The target was a bacterial thioredoxin-like [2Fe-2S] ferredoxin.

Target sequence: MVTIAICVGSSCHLKGAYDIIHQCEETISKLGLRDQVELKGTFCLGKCSQEGVTIVIDDEIETGVTPDNFQRIFKEKVMVKVKED

Starting nanobody, numbered sequentially along the chain: QVQLQESGGGLVQAGGSLRLSCAASGTIRSINLMGWYRQAPGKEREFVAAIKSDGRTEYADSVKGRFTISRDNAKNTVYLQMNSLKPEDTAVYYCAVNARLRDRPSSGFYWGQGTQVTVSS

A model of the two together, with the target as the first chain:
């Protein structure tokens, strides 16, 4: 089980956190990963950058996540872990 | 399956108060986070407030001190007490939950249909 925690909160919502949650749910559904990938909300505690949303993939922090780069990050960081199982 | 039912929206004068409720029902094992988002016409949906199962809360800066989020874990219900309402609070308010269902090993996000809040000057 790979866990993706998406930081929610005042600093993150201005950078499109709702869009990232939506894209992540759509990707998990489209690829049939509901039994392999877990999506959680968390509070980022000020770790978000100006240019994107912070997510945590298992224990690895990814900053600067945007709608434009989300699919690349999912492929490089999430799918690799799903395939290792 | 999760169903979210918002209630408590309406029309109110500036300076007034409203209390929103959202009850989650369905095959729920646990709810990690409950919260509220809002969307005004022509704007992106924005975060308002959230509360985690351990009681921690987060508020958008624009509502701090005016809005209070709470949850009733026995009823799987989240509340938003909105005081000192302003015309700029006018929006559709959406309930959101991050939950694990009994028939799935993973959690996901689930969204309500929205309730209109209109604050007149």

Every structure and outcome here was predicted by computer, and none was measured in the lab.

## Mutant 1: Phe109→Asn

Phe109→Asn, in CDR3, greatly reduced predicted binding relative to the starting nanobody, which remained the template. The phenyl ring had rested against target Ile21, Leu39, Lys40 and Gly41, while the residue's backbone hydrogen-bonded to target Glu25. The mutant could not be placed reliably, probably because a small polar amide cannot cover that largely nonpolar patch.

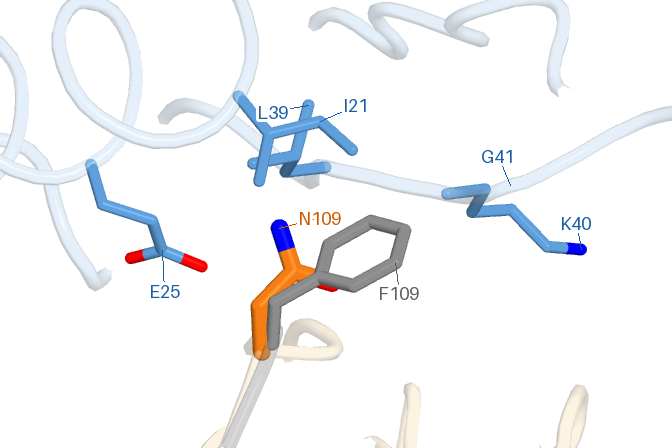
Phe109→Asn overlaid on the template's pose, with the old side chain gray, the new one orange, and target Ile21, Glu25, Leu39, Lys40 and Gly41 blue. These views use one predicted model apiece and draw its polar contacts as dashes; the discussion ignores those that don't recur across predictions.

## Mutant 2: Phe109→Trp

Phe109→Trp was strongly disfavored by the calculation. Tryptophan preserved the aromatic character, yet no convincing complex formed. The site around target Ile21 and Leu39 may select for shape as well as hydrophobicity, leaving too little room for an indole.

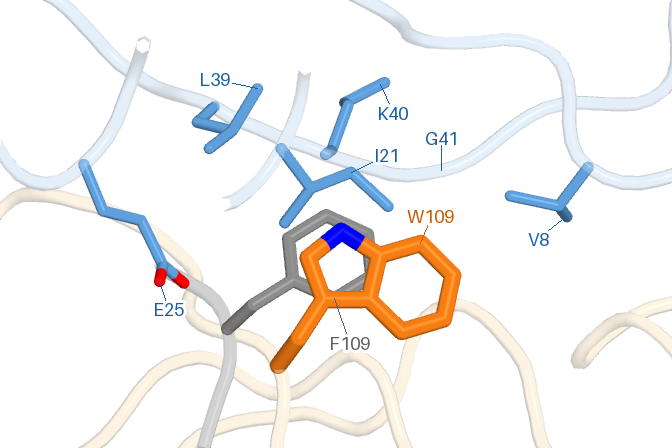
Phe109→Trp with target Val8, Ile21, Glu25, Leu39, Lys40 and Gly41.

## Mutant 3: Ala50→Tyr

With Ala50→Tyr in CDR2, computed binding went down sharply. The alanine methyl had touched target Phe43, whereas the mutant had no well-defined pose. Aromatic rings can stack, but a gap that suits a methyl probably could not hold one.

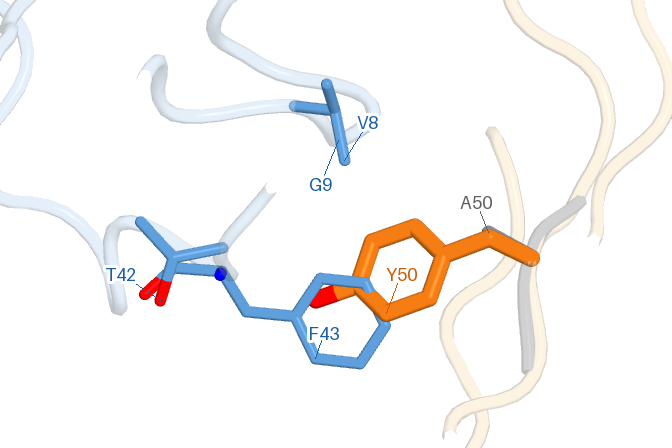
Ala50→Tyr on the template's pose, with target Val8, Gly9, Thr42 and Phe43.

## Mutant 4: Gly108→Asp

The CDR3 mutant Gly108→Asp was predicted to bind far more weakly. Glycine had only grazed target Glu25 and Leu39, but replacing it left the docking uncertain. Repulsion between the new carboxylate and target Glu25 is one plausible cause.

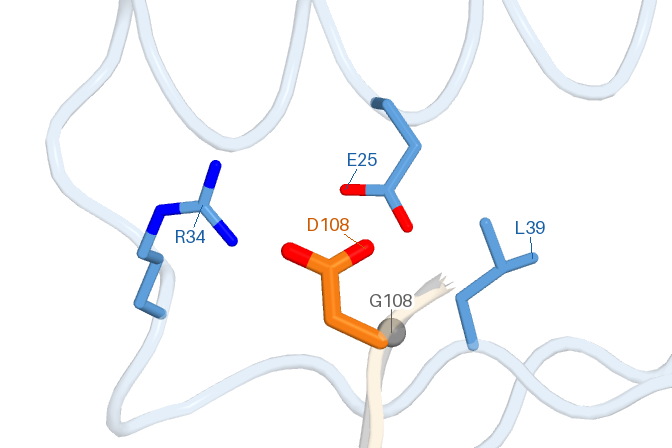
Gly108→Asp on the template's pose, with target Glu25, Arg34 and Leu39.

## Mutant 5: Phe109→His

Predicted binding fell steeply with Phe109→His, and no dependable pose emerged. Histidine is smaller and more polar than phenylalanine. Together with the asparagine and tryptophan results, this suggested that the patch at target Ile21 and Leu39 needs both phenylalanine's size and its nonpolar surface.

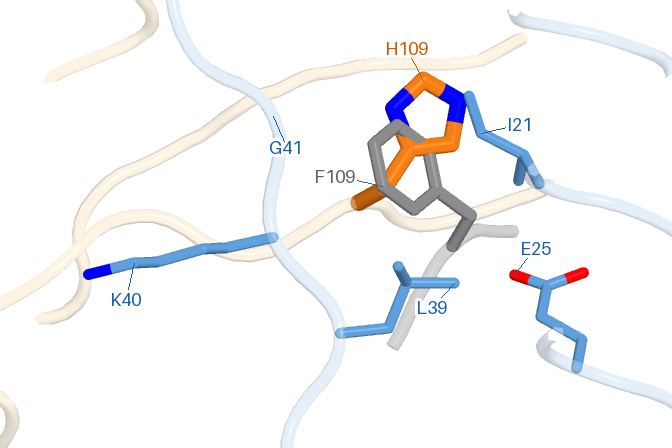
Phe109→His with target Ile21, Glu25, Leu39, Lys40 and Gly41.

## Mutant 6: Ala50→Thr

The calculation heavily disfavored Ala50→Thr. Even this modest enlargement beside target Phe43 left the nanobody without a clear binding mode. As with tyrosine, crowding was a likely cause, since threonine branches right next to the backbone.

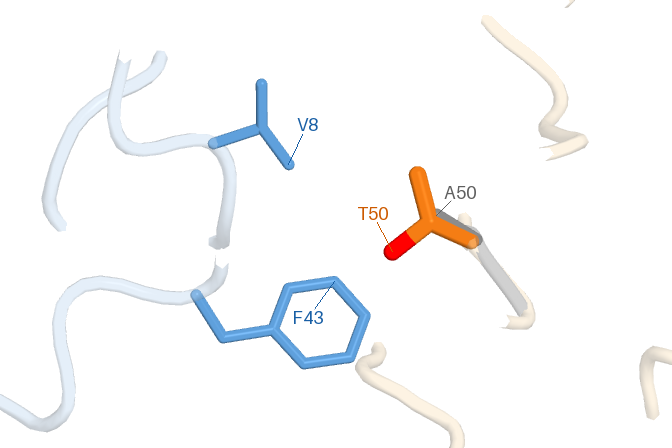
Ala50→Thr on the template's pose, with target Val8 and Phe43.

## Mutant 7: Tyr59→Asn

Tyr59→Asn, in CDR2, left predicted binding essentially unchanged and was not kept. Both residues merely brushed target Ser10, so the ring apparently had contributed little to the interface.

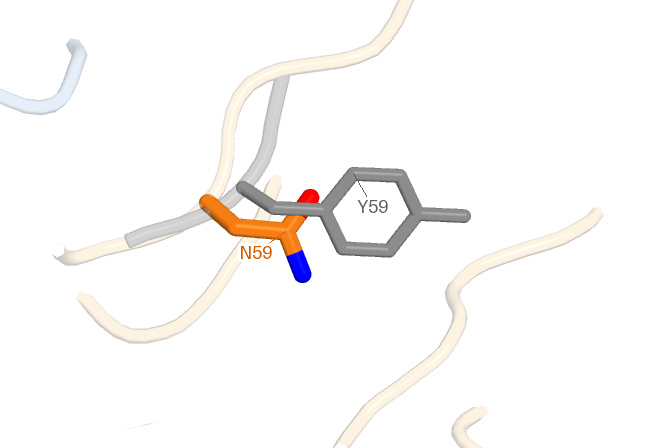
Tyr59→Asn, with no target residue near enough to draw.

## Mutant 8: Asn32→Asp

Computed binding held about level with Asn32→Asp in CDR1, and the template stayed. Asparagine had hydrogen-bonded to the backbone of target Gly41, while aspartate made no consistent contact. Nanobody Arg100 also came near target Lys40, another positive charge. The lost hydrogen bond appeared dispensable.

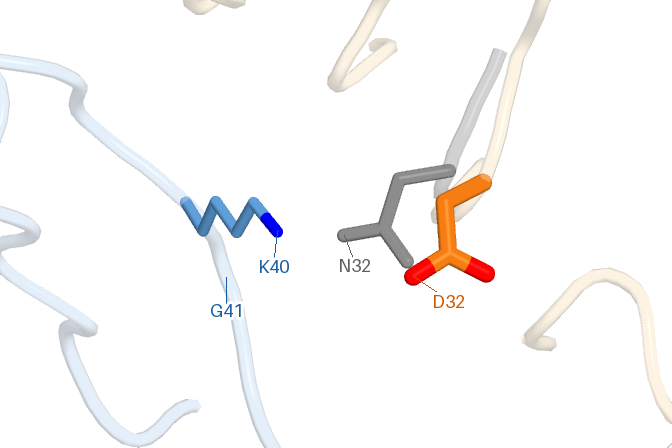
Asn32→Asp with target Lys40 and Gly41.

## Mutant 9: Asn98→Trp

Asn98→Trp, in CDR3, reduced predicted binding severely. Asparagine had hydrogen-bonded to the target backbone at Leu39 and Gly41 and lain against Lys40 between them. The mutant found no reliable pose, presumably because a bulky indole cannot reproduce that close polar fit.

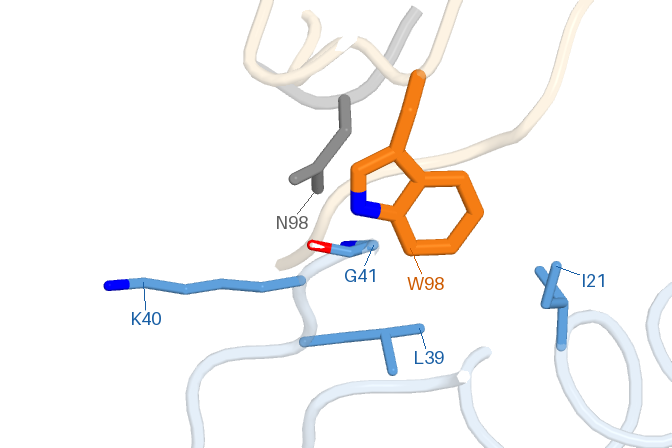
Asn98→Trp with target Ile21, Leu39, Lys40 and Gly41.

## Mutant 10: Asn98→Thr

The Asn98→Thr mutant was predicted to bind much more weakly, and its placement was uncertain. Threonine can form hydrogen bonds, but its hydroxyl sits on a shorter, branched side chain and may not have reached the target backbone at Leu39 and Gly41.

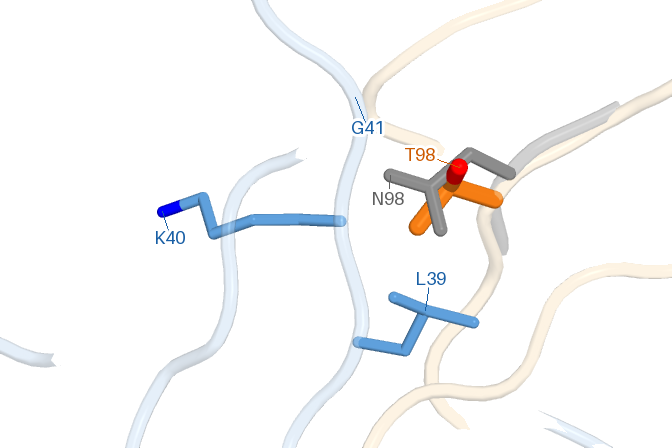
Asn98→Thr with target Leu39, Lys40 and Gly41.

## Mutant 11: Asn98→Asp

Asn98→Asp made little difference to predicted binding and was not adopted. Aspartate kept the hydrogen bond to target Gly41 and the packing against target Lys40, but lost the bond to target Leu39. Its asparagine-like shape probably preserved the fit, and its charge may have suited the nearby lysine.

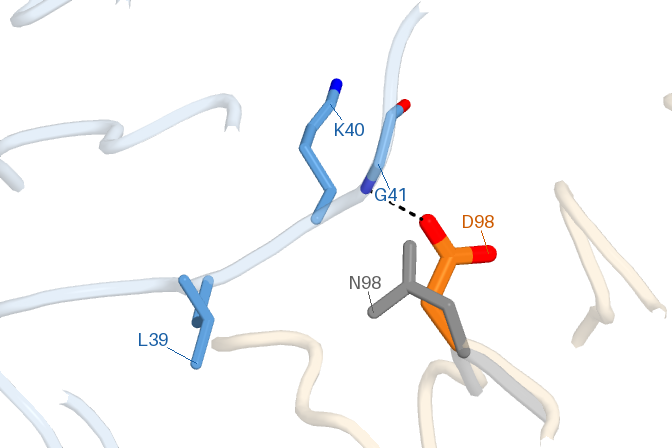
Asn98→Asp with target Leu39, Lys40 and Gly41.

## Mutant 12: Ser107→Arg

Computed binding dropped a long way with Ser107→Arg in CDR3. Serine had formed a main-chain hydrogen bond with the backbone of target Leu39, while the mutant gave no trustworthy complex. A long, positive side chain near target Lys40 may have disrupted that close approach.

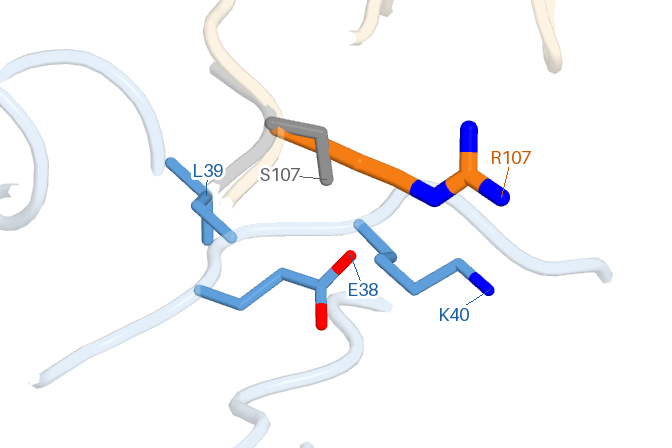
Ser107→Arg on the template's pose, with target Glu38, Leu39 and Lys40.

## Mutant 13: Lys52→Met and Gly108→Lys

Together, Lys52→Met in CDR2 and Gly108→Lys in CDR3 improved predicted binding, and this mutant became the template. Met52 kept the contact with target Phe43 and added target Thr42, a reasonable setting for a flexible nonpolar chain. Lys108 sat near target Arg34, normally an unfavorable pairing of charges.

Elsewhere on the nanobody, the Ser107 backbone gained a hydrogen bond to target Glu38, Arg100 approached the like-charged target Lys40, and Glu58 lost touch with target Gly9. Better packing may have outweighed the repulsion, but neither mutation was tested alone, so neither can take the credit.

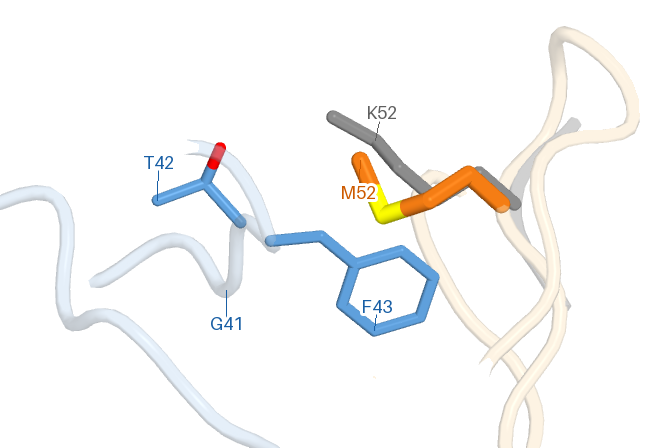
Lys52→Met with target Gly41, Thr42 and Phe43.

## Mutant 14: Ser107→Asn

Ser107→Asn was favored by the calculation and carried forward. Asparagine retained serine's backbone and side-chain hydrogen bonds to target Glu38 and added packing against target Lys40, which no longer had nanobody Arg100 close by. A compact, neutral amide seemed to supply extra contact without arginine's length or charge.

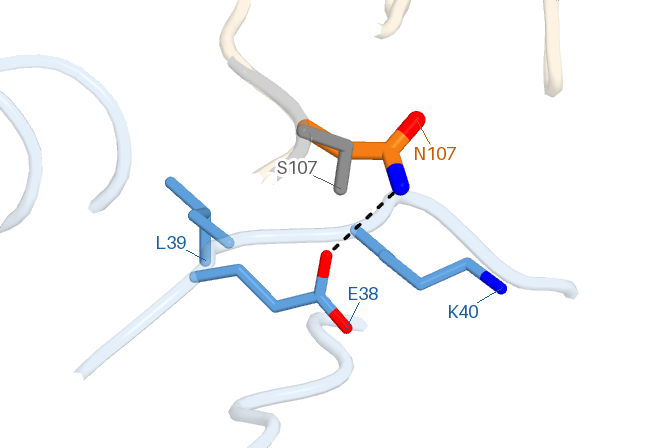
Ser107→Asn with target Glu38, Leu39 and Lys40.

## Mutant 15: Tyr59→Phe

Predicted binding was about the same with Tyr59→Phe, so the template kept tyrosine. Either ring only skimmed target Ser10. In the nanobody framework, Tyr37 lost its packing against target His13 and Arg45 lost its backbone hydrogen bond to that residue, with no evident cost.

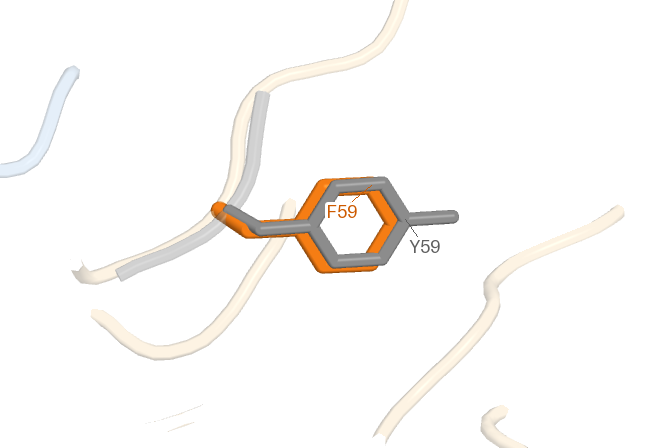
Tyr59→Phe, with no target residue within drawing range.

## Mutant 16: Ser106→Gly

The CDR3 mutant Ser106→Gly was predicted to bind more tightly and became the template. Serine had contacted target Met1, Arg34 and Glu38 and hydrogen-bonded to the Arg34 backbone. Glycine made only glancing contact with target Met1 and Glu38, so the contacts do not explain the gain. Its greater backbone freedom may have eased strain in the loop.

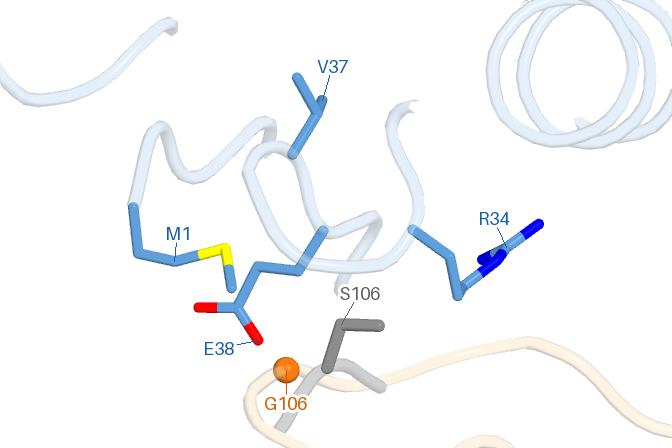
Ser106→Gly with target Met1, Arg34, Val37 and Glu38.

## Mutant 17: Glu58→Asp and Tyr59→Phe

Combining Glu58→Asp and Tyr59→Phe in CDR2 hardly moved computed binding, and neither was kept. Asp58 stayed against target Phe43 and gained a hydrogen bond to the backbone of target Ser10, which Phe59 scarcely reached. The extra bond brought no clear net benefit in this pair.

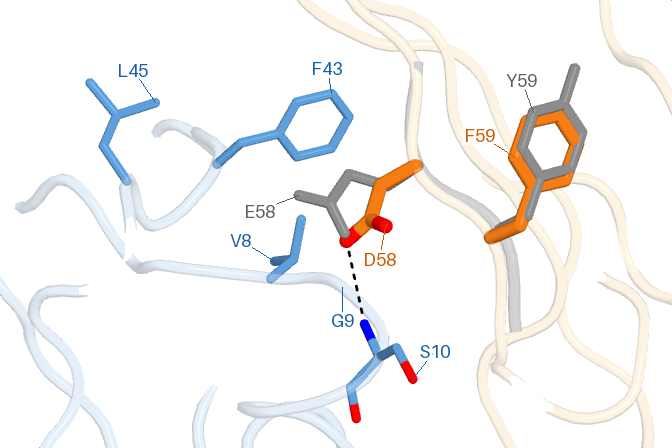
Glu58→Asp and Tyr59→Phe with target Val8, Gly9, Ser10, Phe43 and Leu45.

## Mutant 18: Asn98→His

Asn98→His was strongly disfavored by the calculation. The template's hydrogen bonds to the target backbone at Leu39 and Gly41 gave way to a poorly defined complex. Histidine has both a donor and an acceptor, but its ring probably presented them in an unsuitable geometry.

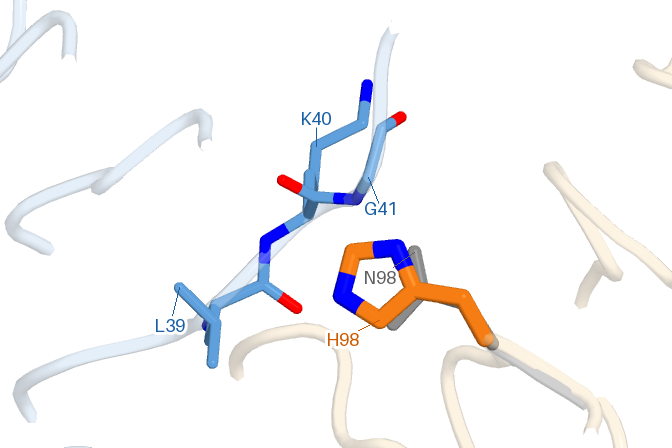
Asn98→His on the template's pose, with target Leu39, Lys40 and Gly41.

## Mutant 19: Asn32→Trp and Ala50→Asn

Asn32→Trp in CDR1 with Ala50→Asn in CDR2 greatly reduced predicted binding. The original residues had contacted target Gly41 and Phe43, respectively, and the mutant had no credible pose. Crowding at position 50 would match the tyrosine and threonine results, though the tryptophan could also have been responsible.

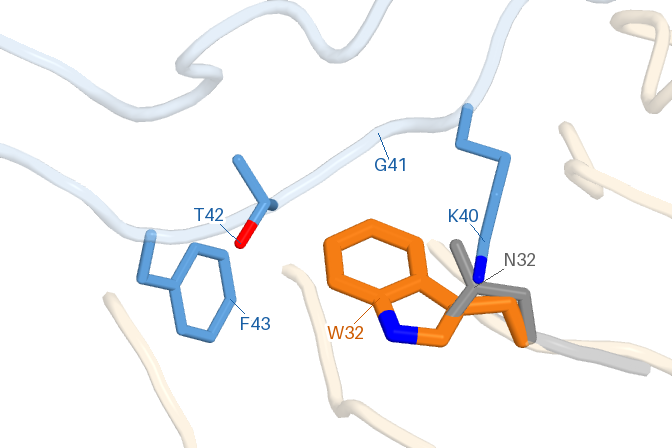
Asn32→Trp on the template's pose, with target Lys40, Gly41, Thr42 and Phe43.

## The final design

Mutant 16 was the best overall. It carried Lys52→Met, Ser106→Gly, Ser107→Asn and Gly108→Lys, had a confidently modelled interface, and was predicted to bind far more tightly than the starting nanobody.

Final sequence: QVQLQESGGGLVQAGGSLRLSCAASGTIRSINLMGWYRQAPGKEREFVAAIMSDGRTEYADSVKGRFTISRDNAKNTVYLQMNSLKPEDTAVYYCAVNARLRDRPGNKFYWGQGTQVTVSS

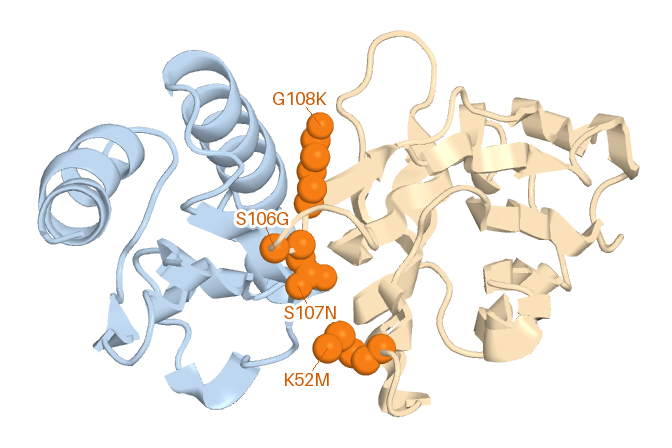
The final complex, with the target pale blue, the nanobody pale orange, and side chains that differ from the start as orange spheres.

## What this target wants

The predictions favored a CDR3 fitted closely along the target strand from Glu38 to Gly41. On the nanobody, that meant phenylalanine at 109, asparagine or the similarly shaped aspartate at 98, asparagine at 107 and glycine at 106. Beside target Phe43 they favored a small alanine at 50, along with methionine at 52, whose benefit was seen only together with lysine at 108.

Framework Tyr37, Arg45 and Trp111 lay against target Tyr18, and framework Phe47 against target Gly9, Ser10 and His13, but their importance went untested. Nanobody positions 32, 58 and 59 tolerated some substitutions without gaining from them.

The calculations argued against enlarging Ala50, changing the size or polarity of Phe109, placing a ring or threonine at 98, and introducing arginine at 107 or aspartate at 108, each near a target residue of the same charge.